Mutational analysis of a minibinder against a four-helix bundle protein from Verrucomicrobiales

The surface covered by the binder was formed by two helical stretches of the target, a four-helix bundle protein from Verrucomicrobiales, together with a short adjoining loop and the proline- and lysine-rich tail. It mixed hydrophobic and polar side chains with several positive charges. All structures and outcomes described here were computed, and none rests on a binding measurement.

Target sequence: MDPEPTKTFEDLEAWKSGREFRIFVFRNILPILTKAREYDLGDQLKRSSRSVTHNIAEGHGRFHFLDNYRFCSQARGSLNEVLDQIITCHDDSLISNDLYESGRDHFNKTLRILNGYMSWLKRSAQQQAPKKPLN

Starting sequence of the 68-residue binder: MPDLTKFTIEQVQDRYYDILKEINKLFEELGDGGYTNFGDEDPAAKEARVNELIELAVEHSDYLKANQ

Modelled complex:
Amino acid sequence: MDPEPTKTFEDLEAWKSGREFRIFVFRNILPILTKAREYDLGDQLKRSSRSVTHNIAEGHGRFHFLDNYRFCSQARGSLNEVLDQIITCHDDSLISNDLYESGRDHFNKTLRILNGYMSWLKRSAQQQAPKKPLN
Amino acid sequence: MPDLTKFTIEQVQDRYYDILKEINKLFEELGDGGYTNFGDEDPAAKEARVNELIELAVEHSDYLKANQ
């Protein structure tokens, strides 16, 4: 049975885009790093790319919109780490310019979608905030 | 993290509203897409501060719900 569009984090465009980016990293970049014996950089890239989707999924499970926003903020931090590590790969001549540009395209798509989701979370949190009588 | 049991429910409510007000102020300064203007802090510092305040807000909200 397929879940309804709003049932799990799998329906979130931010999570889907983050997943596509993680798959791109794992299929195209990590094998190169392993072959070059760049184990530390490879481990960093694994953790950072996994952390993007993990944090989006964790936030989706949170009751509070603001708590969800906080986890999405952490996912954005991890997304920036992935970009920095891809830049490092390119600066060290470990990956081609074409592969580097593909990585940047994935980053830009995911960032745009994640920023949009975070904006929605901010607005949703404001609508949900309790109304107390002001002085 | 303050010990909320030291406060009355009314005091926790007041603290919660103050925290939310500060979060909204920082959201306005950051804007959508990470407005990065000059000031006393860079955008990363403001985002870290927002996240700290969110943790406090969630703690206060959960406490209030548990003590109704």
């Amino acid at each position: 049975m397929d879940p309804e569009p709003t049932k799990t984090f799998e329906d979130l465009e931010a999570w889907k885009s983050g997943r596509e980016f993680r798959i791109f990293v794992f299929r195209n970049i990590l094998p190169i790093l392993t072959k070059a014996r760049e184990y530390d950089l490879g481990d960093q890239l694994k953790r950072s790319s996994r952390s993007v989707t993990h944090n989006i999924a964790e936030g989706h499970g949170r009751f509070h919109f603001l708590d969800n926003y906080r986890f999405c903020s952490q996912a954005r931090g991890s997304l920036n780490e992935v970009l920095d590590q891809i830049i490092t790969c390119h600066d060290d001549s470990l990956i081609s310019n074409d592969l580097y540009e593909s990585g940047r395209d994935h980053f830009n798509k995911t960032l745009r979608i994640l920023n949009g989701y975070m904006s929605w979370l901010k607005r949703s949190a404001q609508q949900q905030a309790p109304k107390k009588p002001l002085n | 993290m303050p010990d909320l049991t030291k406060f009355t429910i009314e005091q926790v409510q007041d603290r919660y509203y103050d925290i939310l007000k500060e979060i909204n102020k920082l959201f306005e300064e950051l804007g959508d897409g990470g407005y990065t203007n000059f000031g006393d802090e860079d955008p990363a510092a403001k985002e870290a501060r927002v996240n700290e305040l969110i943790e406090l807000a969630v703690e206060h909200s959960d406490y209030l719900k548990a003590n109704q």

In the starting model, the binder's first helix lay against target L66, Y69, K122 and the tail, and the loop that followed it also reached K122. The second helix ran along the target from H64 to R76. Each mutant was built on, and compared with, the best design obtained up to that point, termed the baseline.

1. The mutant I23→R/G31→R/E47→D ranked far worse than the starting design and could not be placed reliably on the target. In the baseline, binder I23 in the first helix grazed target L66, the backbone of binder G31 in the loop was hydrogen-bonded to target K122, and binder E47 in the second helix engaged target S73 and R76. The arginines may have brought unwelcome positive charge to a basic surface, and aspartate may have been too short, but the three effects could not be separated.

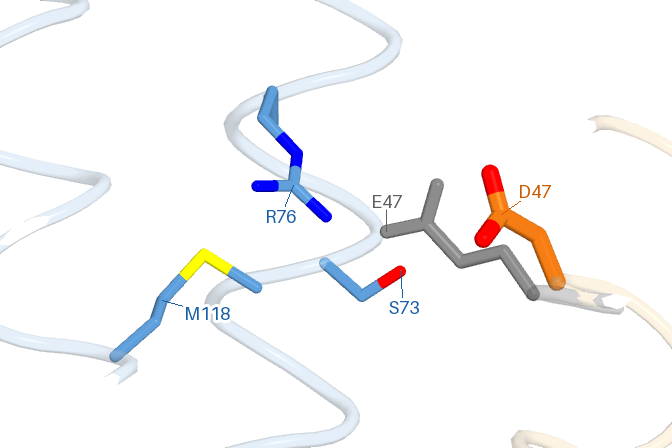
Binder E47→D, overlaid on the earlier design's pose, with the old side chain in gray, the new one in orange and target S73, R76 and M118 in blue. These views use one predicted model apiece and draw its polar contacts as dashes; some don't hold up in repeat predictions, and the text doesn't count them.

2. D32→Y was predicted to impair binding severely. This loop aspartate of the binder had formed a salt bridge with target K122, and the mutant had no dependable binding geometry. Tyrosine removed the negative charge and added a bulky ring, either of which could have unsettled the loop beside the lysine.

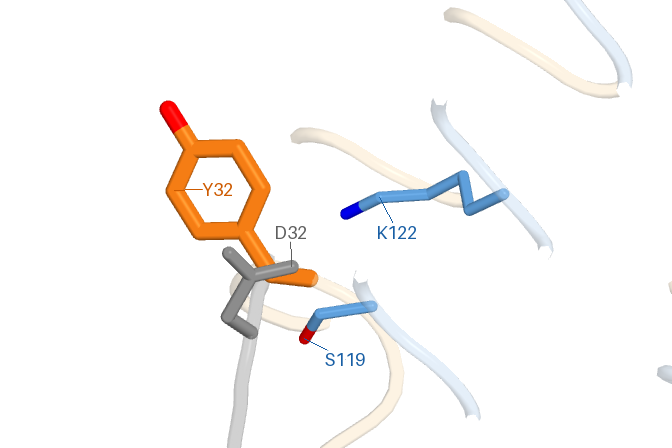
Binder D32→Y with target S119 and K122.

3. F27→W gave a predicted gain in affinity. The phenylalanine, in the binder's first helix, had rested against target L66, Y69 and K122. Tryptophan preserved these contacts and added a hydrogen bond to Y69. Its larger ring probably covered this partly hydrophobic patch more fully while offering a polar group that phenylalanine lacks. W27 was carried forward into the baseline.

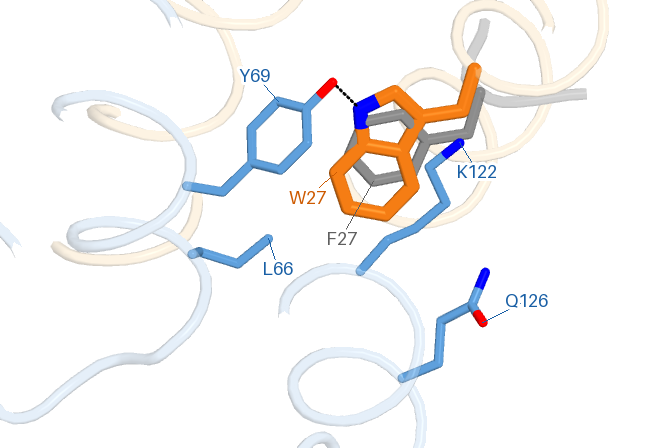
Binder F27→W with target L66, Y69, K122 and Q126.

4. E47→L was expected to reduce affinity sharply. The glutamate of the binder's second helix had made a hydrogen bond to target S73 and a salt bridge to target R76. Leucine can form neither, and no trustworthy arrangement of the complex emerged. This single mutation suggested that the polar interactions at position 47 helped to fix the binder in place.

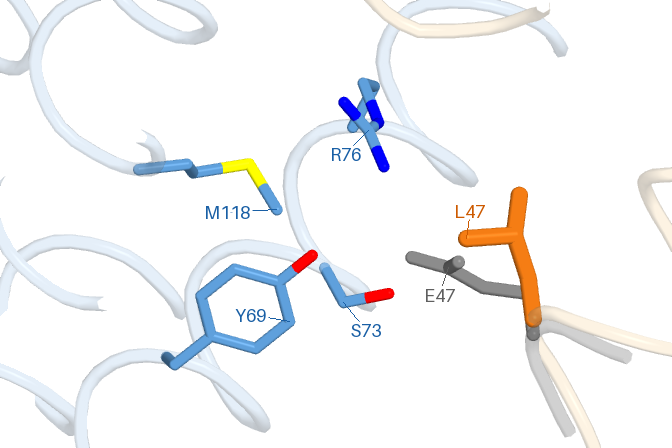
Binder E47→L with target Y69, S73, R76 and M118.

5. With I54→N, the design ranked far below the baseline. Binder I54, in the second helix, had been in close contact with target L66 and R70, whereas the position of the mutant on the target was uncertain. Asparagine is smaller and polar, and was presumably a poor partner for a leucine and the aliphatic stem of an arginine.

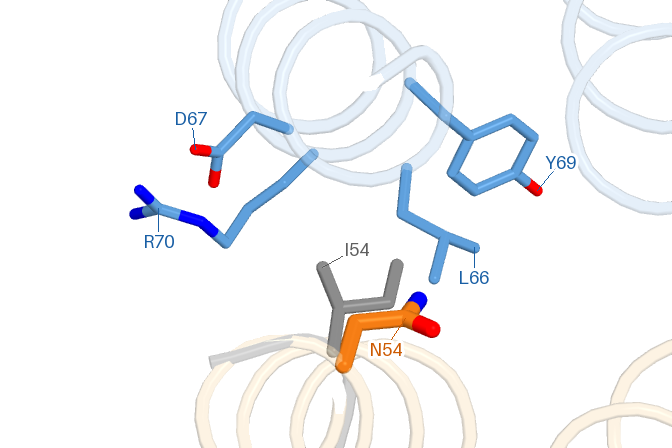
Binder I54→N, superimposed on the earlier design's pose, with target L66, D67, Y69 and R70.

6. A second mutation at this position, I54→P, was predicted to destabilize the complex greatly. Again no reliable model of the bound state was obtained. Proline offered less surface to target L66 and R70 than isoleucine had. Because it lacks a backbone amide hydrogen, it may also have distorted the binder helix that carried the neighbouring contacts.

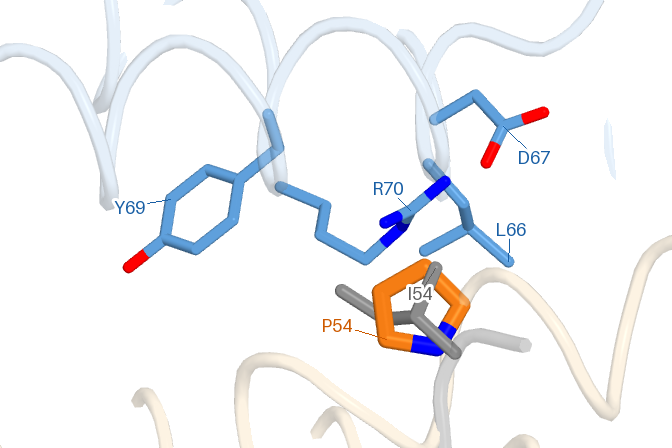
Binder I54→P, placed on the earlier design's pose, with target L66, D67, Y69 and R70.

7. E55→D led to a predicted loss of affinity. The glutamate, in the binder's second helix, had both lain along target R70 and formed a salt bridge with it. Aspartate kept the salt bridge but gave up the packing, and its carboxylate sat close to the like charge of target D67. The extra methylene of glutamate therefore seemed useful both for covering the arginine and for keeping the two acids apart.

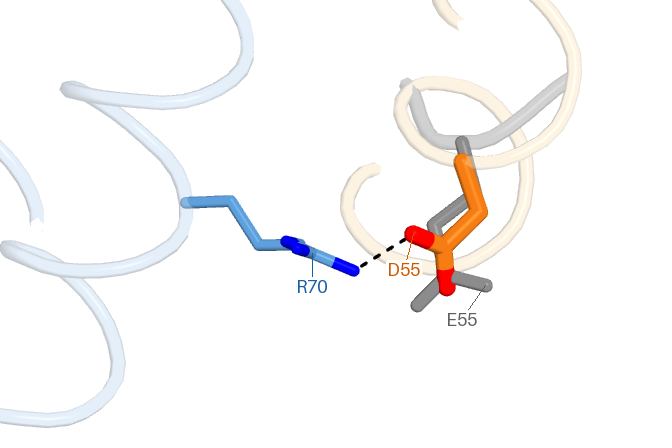
Binder E55→D with target R70.

8. The mutant I54→V ranked worse, though by less than the asparagine and proline mutants had. Binder V54 still touched target L66 and R70, so the set of partners did not explain the decline. Valine is one carbon smaller than isoleucine, and it probably filled the same space less completely.

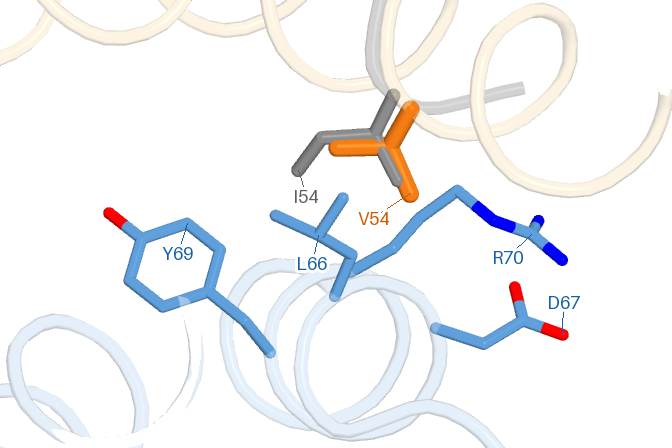
Binder I54→V with target L66, D67, Y69 and R70.

9. For I54→K, the predicted loss was large, and the binder no longer took up a well-defined position. Lysine would have placed a positive charge beside target R70, where the isoleucine had provided a nonpolar surface for that residue and L66. Taken together, the substitutions at binder position 54 pointed to a need for a hydrophobic side chain of sufficient size that a helix can accommodate.

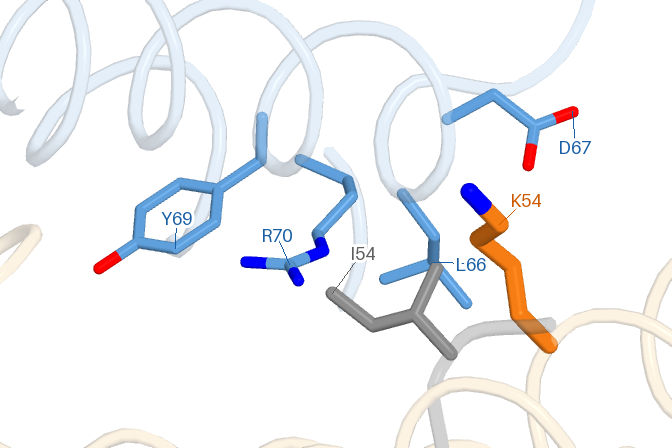
Binder I54→K with target L66, D67, Y69 and R70.

10. W27→N was expected to reduce affinity substantially. The binder's tryptophan had spanned target L66, Y69 and K122 and was hydrogen-bonded to Y69, but the mutant could not be positioned with any certainty. Asparagine can also donate a hydrogen bond, so that ability alone was evidently insufficient without the reach and surface of the ring.

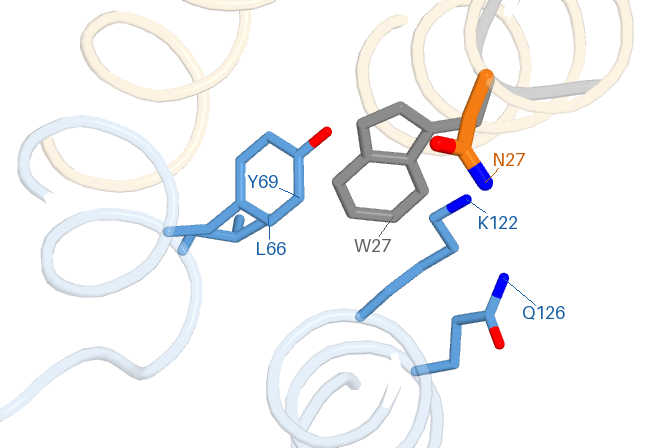
Binder W27→N, overlaid on the earlier design's pose, with target L66, Y69, K122 and Q126.

11. W27→I likewise ranked far worse and left the bound arrangement unresolved. Isoleucine kept the hydrophobic character of this binder position, but it is short and branched where phenylalanine and tryptophan are broad and flat. Bridging target L66, Y69 and K122 thus appeared to call for an aromatic side chain, with hydrophobicity alone falling short.

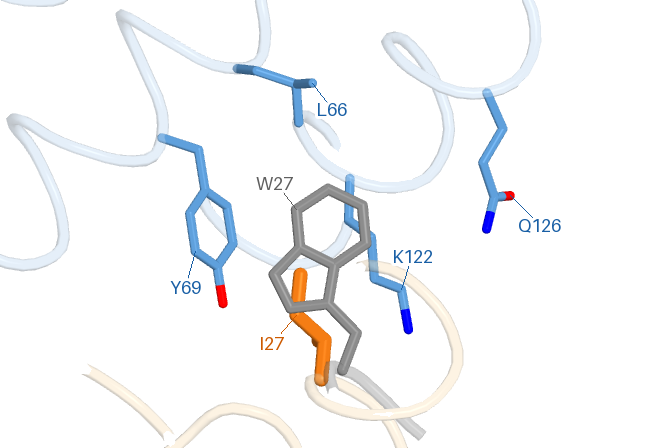
Binder W27→I with target L66, Y69, K122 and Q126.

12. N24→Y was predicted to improve binding. The asparagine, about one turn before W27 in the binder's first helix, had been hydrogen-bonded to target Q126, and the tyrosine lay against that glutamine instead. Elsewhere, the backbone of binder G31 regained its hydrogen bond to target K122, and binder E47 came into closer contact with target S73. The ring may have buried more surface and helped the binder to settle, outweighing the lost hydrogen bond. Y24 joined W27 in the baseline.

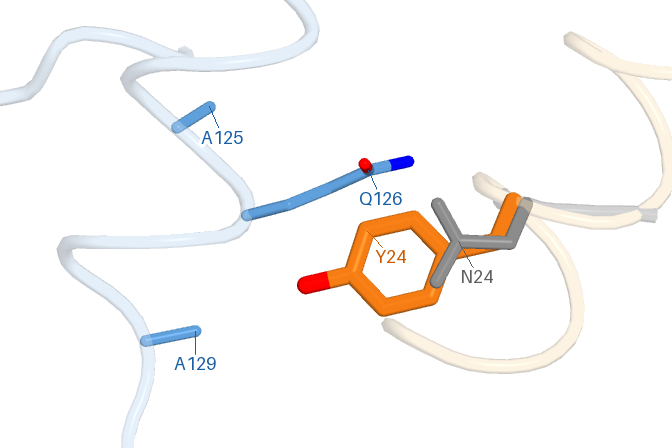
Binder N24→Y with target A125, Q126 and A129.

13. The combination L20→I/W27→M/S61→N was predicted to destabilize the complex severely, and it yielded no credible binding mode. Binder L20, in the first helix, had only brushed target L66 and A129, as binder S61, in the second, had target H64. Binder W27, by contrast, now lay against target L66, Y69, K122 and A125. Loss of its ring was a plausible cause given the earlier mutants at this position, although methionine was never tested alone.

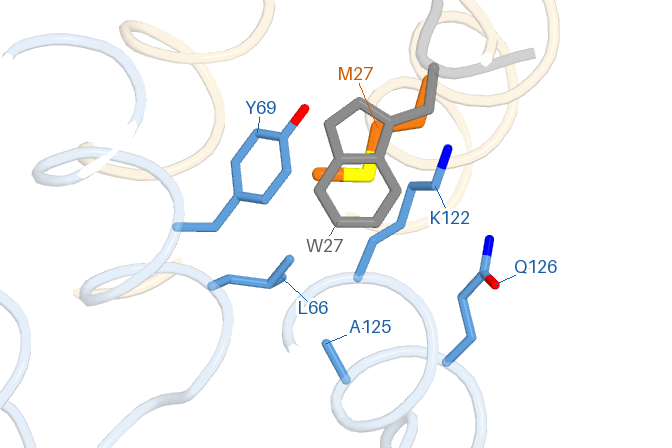
Binder W27→M with target L66, Y69, K122, A125 and Q126.

14. Y35→Q/E59→Y/D62→E was expected to enhance affinity. Neither binder position 35, in the loop, nor position 59, in the second helix, made a persistent contact with the target before or after mutation. At binder position 62, glutamate kept the hydrogen bond that aspartate had made to target H64. These contacts did not account for the gain. Better reach toward the histidine or a steadier binder fold was conceivable, but no single mutation could be credited. All three entered the baseline.

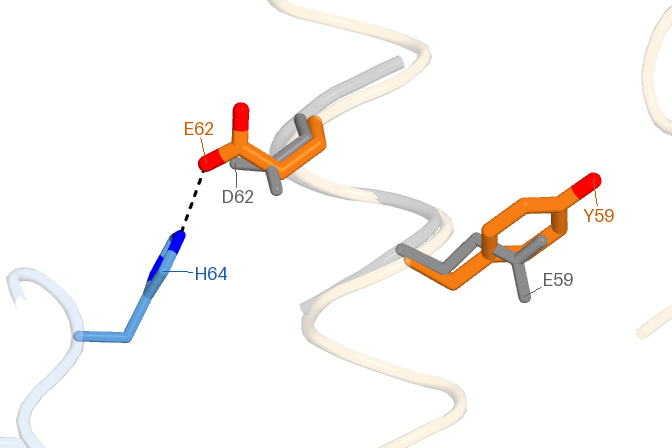
Binder D62→E and E59→Y with target H64.

15. Y17→F left the predicted affinity essentially unchanged. The tyrosine, in the binder's first helix, had lain along target tail residues P130 to P133 and was hydrogen-bonded to the backbone of K131. Phenylalanine lost that bond and the contact with P133, but still met P130, K131 and K132. The hydroxyl therefore seemed to contribute little, and the baseline kept Y17.

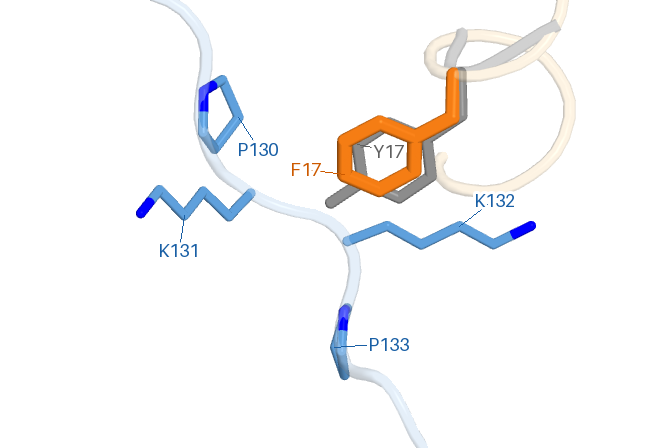
Binder Y17→F with target P130, K131, K132 and P133.

16. E47→W ranked far worse, although a bound arrangement could still be modelled. By this stage the binder's glutamate was hydrogen-bonded to target Y69 and S73, nestled against both, and salt-bridged to target R76. Tryptophan touched Y69 and R76 but made none of these polar interactions. Binder N51 also lost its hydrogen bond to target S73, and binder I54 its contact with target Y69. Binder D32 exchanged a hydrogen bond to target S119 for a salt bridge to K122, and binder W27 reached target Q126, but these additions did not compensate. As with leucine, nonpolar surface appeared unable to replace the carboxylate.

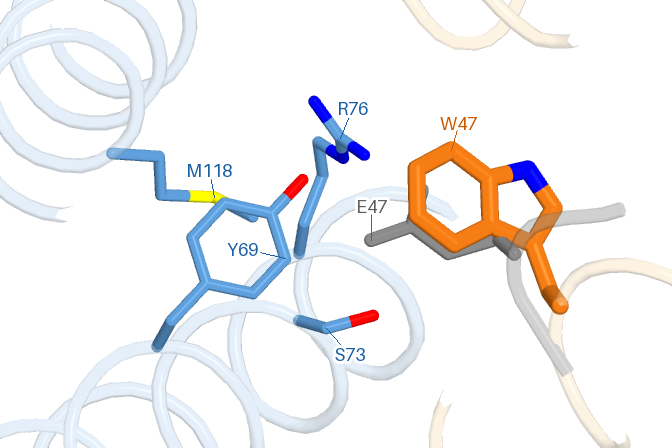
Binder E47→W with target Y69, S73, R76 and M118.

The best design overall was that of mutant 14, which differed from the start by N24→Y/F27→W/Y35→Q/E59→Y/D62→E. It ranked far better than the starting design, and its interface was predicted with confidence.

Final sequence: MPDLTKFTIEQVQDRYYDILKEIYKLWEELGDGGQTNFGDEDPAAKEARVNELIELAVYHSEYLKANQ

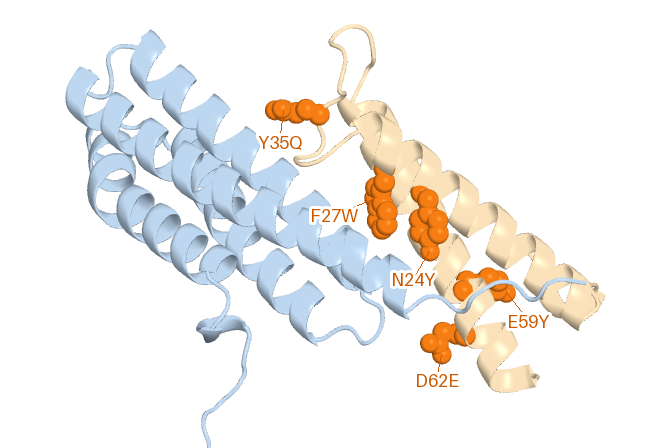
The whole final complex, with the target in pale blue, the binder in pale orange and the side chains that differ from the start as orange spheres.

The predictions favored a binder that presented two hydrophobic anchors around target L66 and Y69. One was an aromatic residue at position 27, preferably tryptophan, which also reached target K122. The other was isoleucine at position 54, which also met target R70. They further favored acids facing the target's basic and polar groups: glutamate at 47 for Y69, S73 and R76, glutamate at 55 for R70, and aspartate at 32 near S119 and K122. At the margins, tyrosine was preferred to asparagine at binder position 24, against target Q126, and either tyrosine or phenylalanine served at 17, against the tail. Binder N51 and E62 supplied hydrogen bonds to target S73 and H64, though their individual worth was not established. The changes to avoid, on the same predictions, were removal of the ring at 27, a smaller, polar, charged or helix-breaking residue at 54, a hydrophobic residue at 47, tyrosine at 32, and shortening of the acid at 55.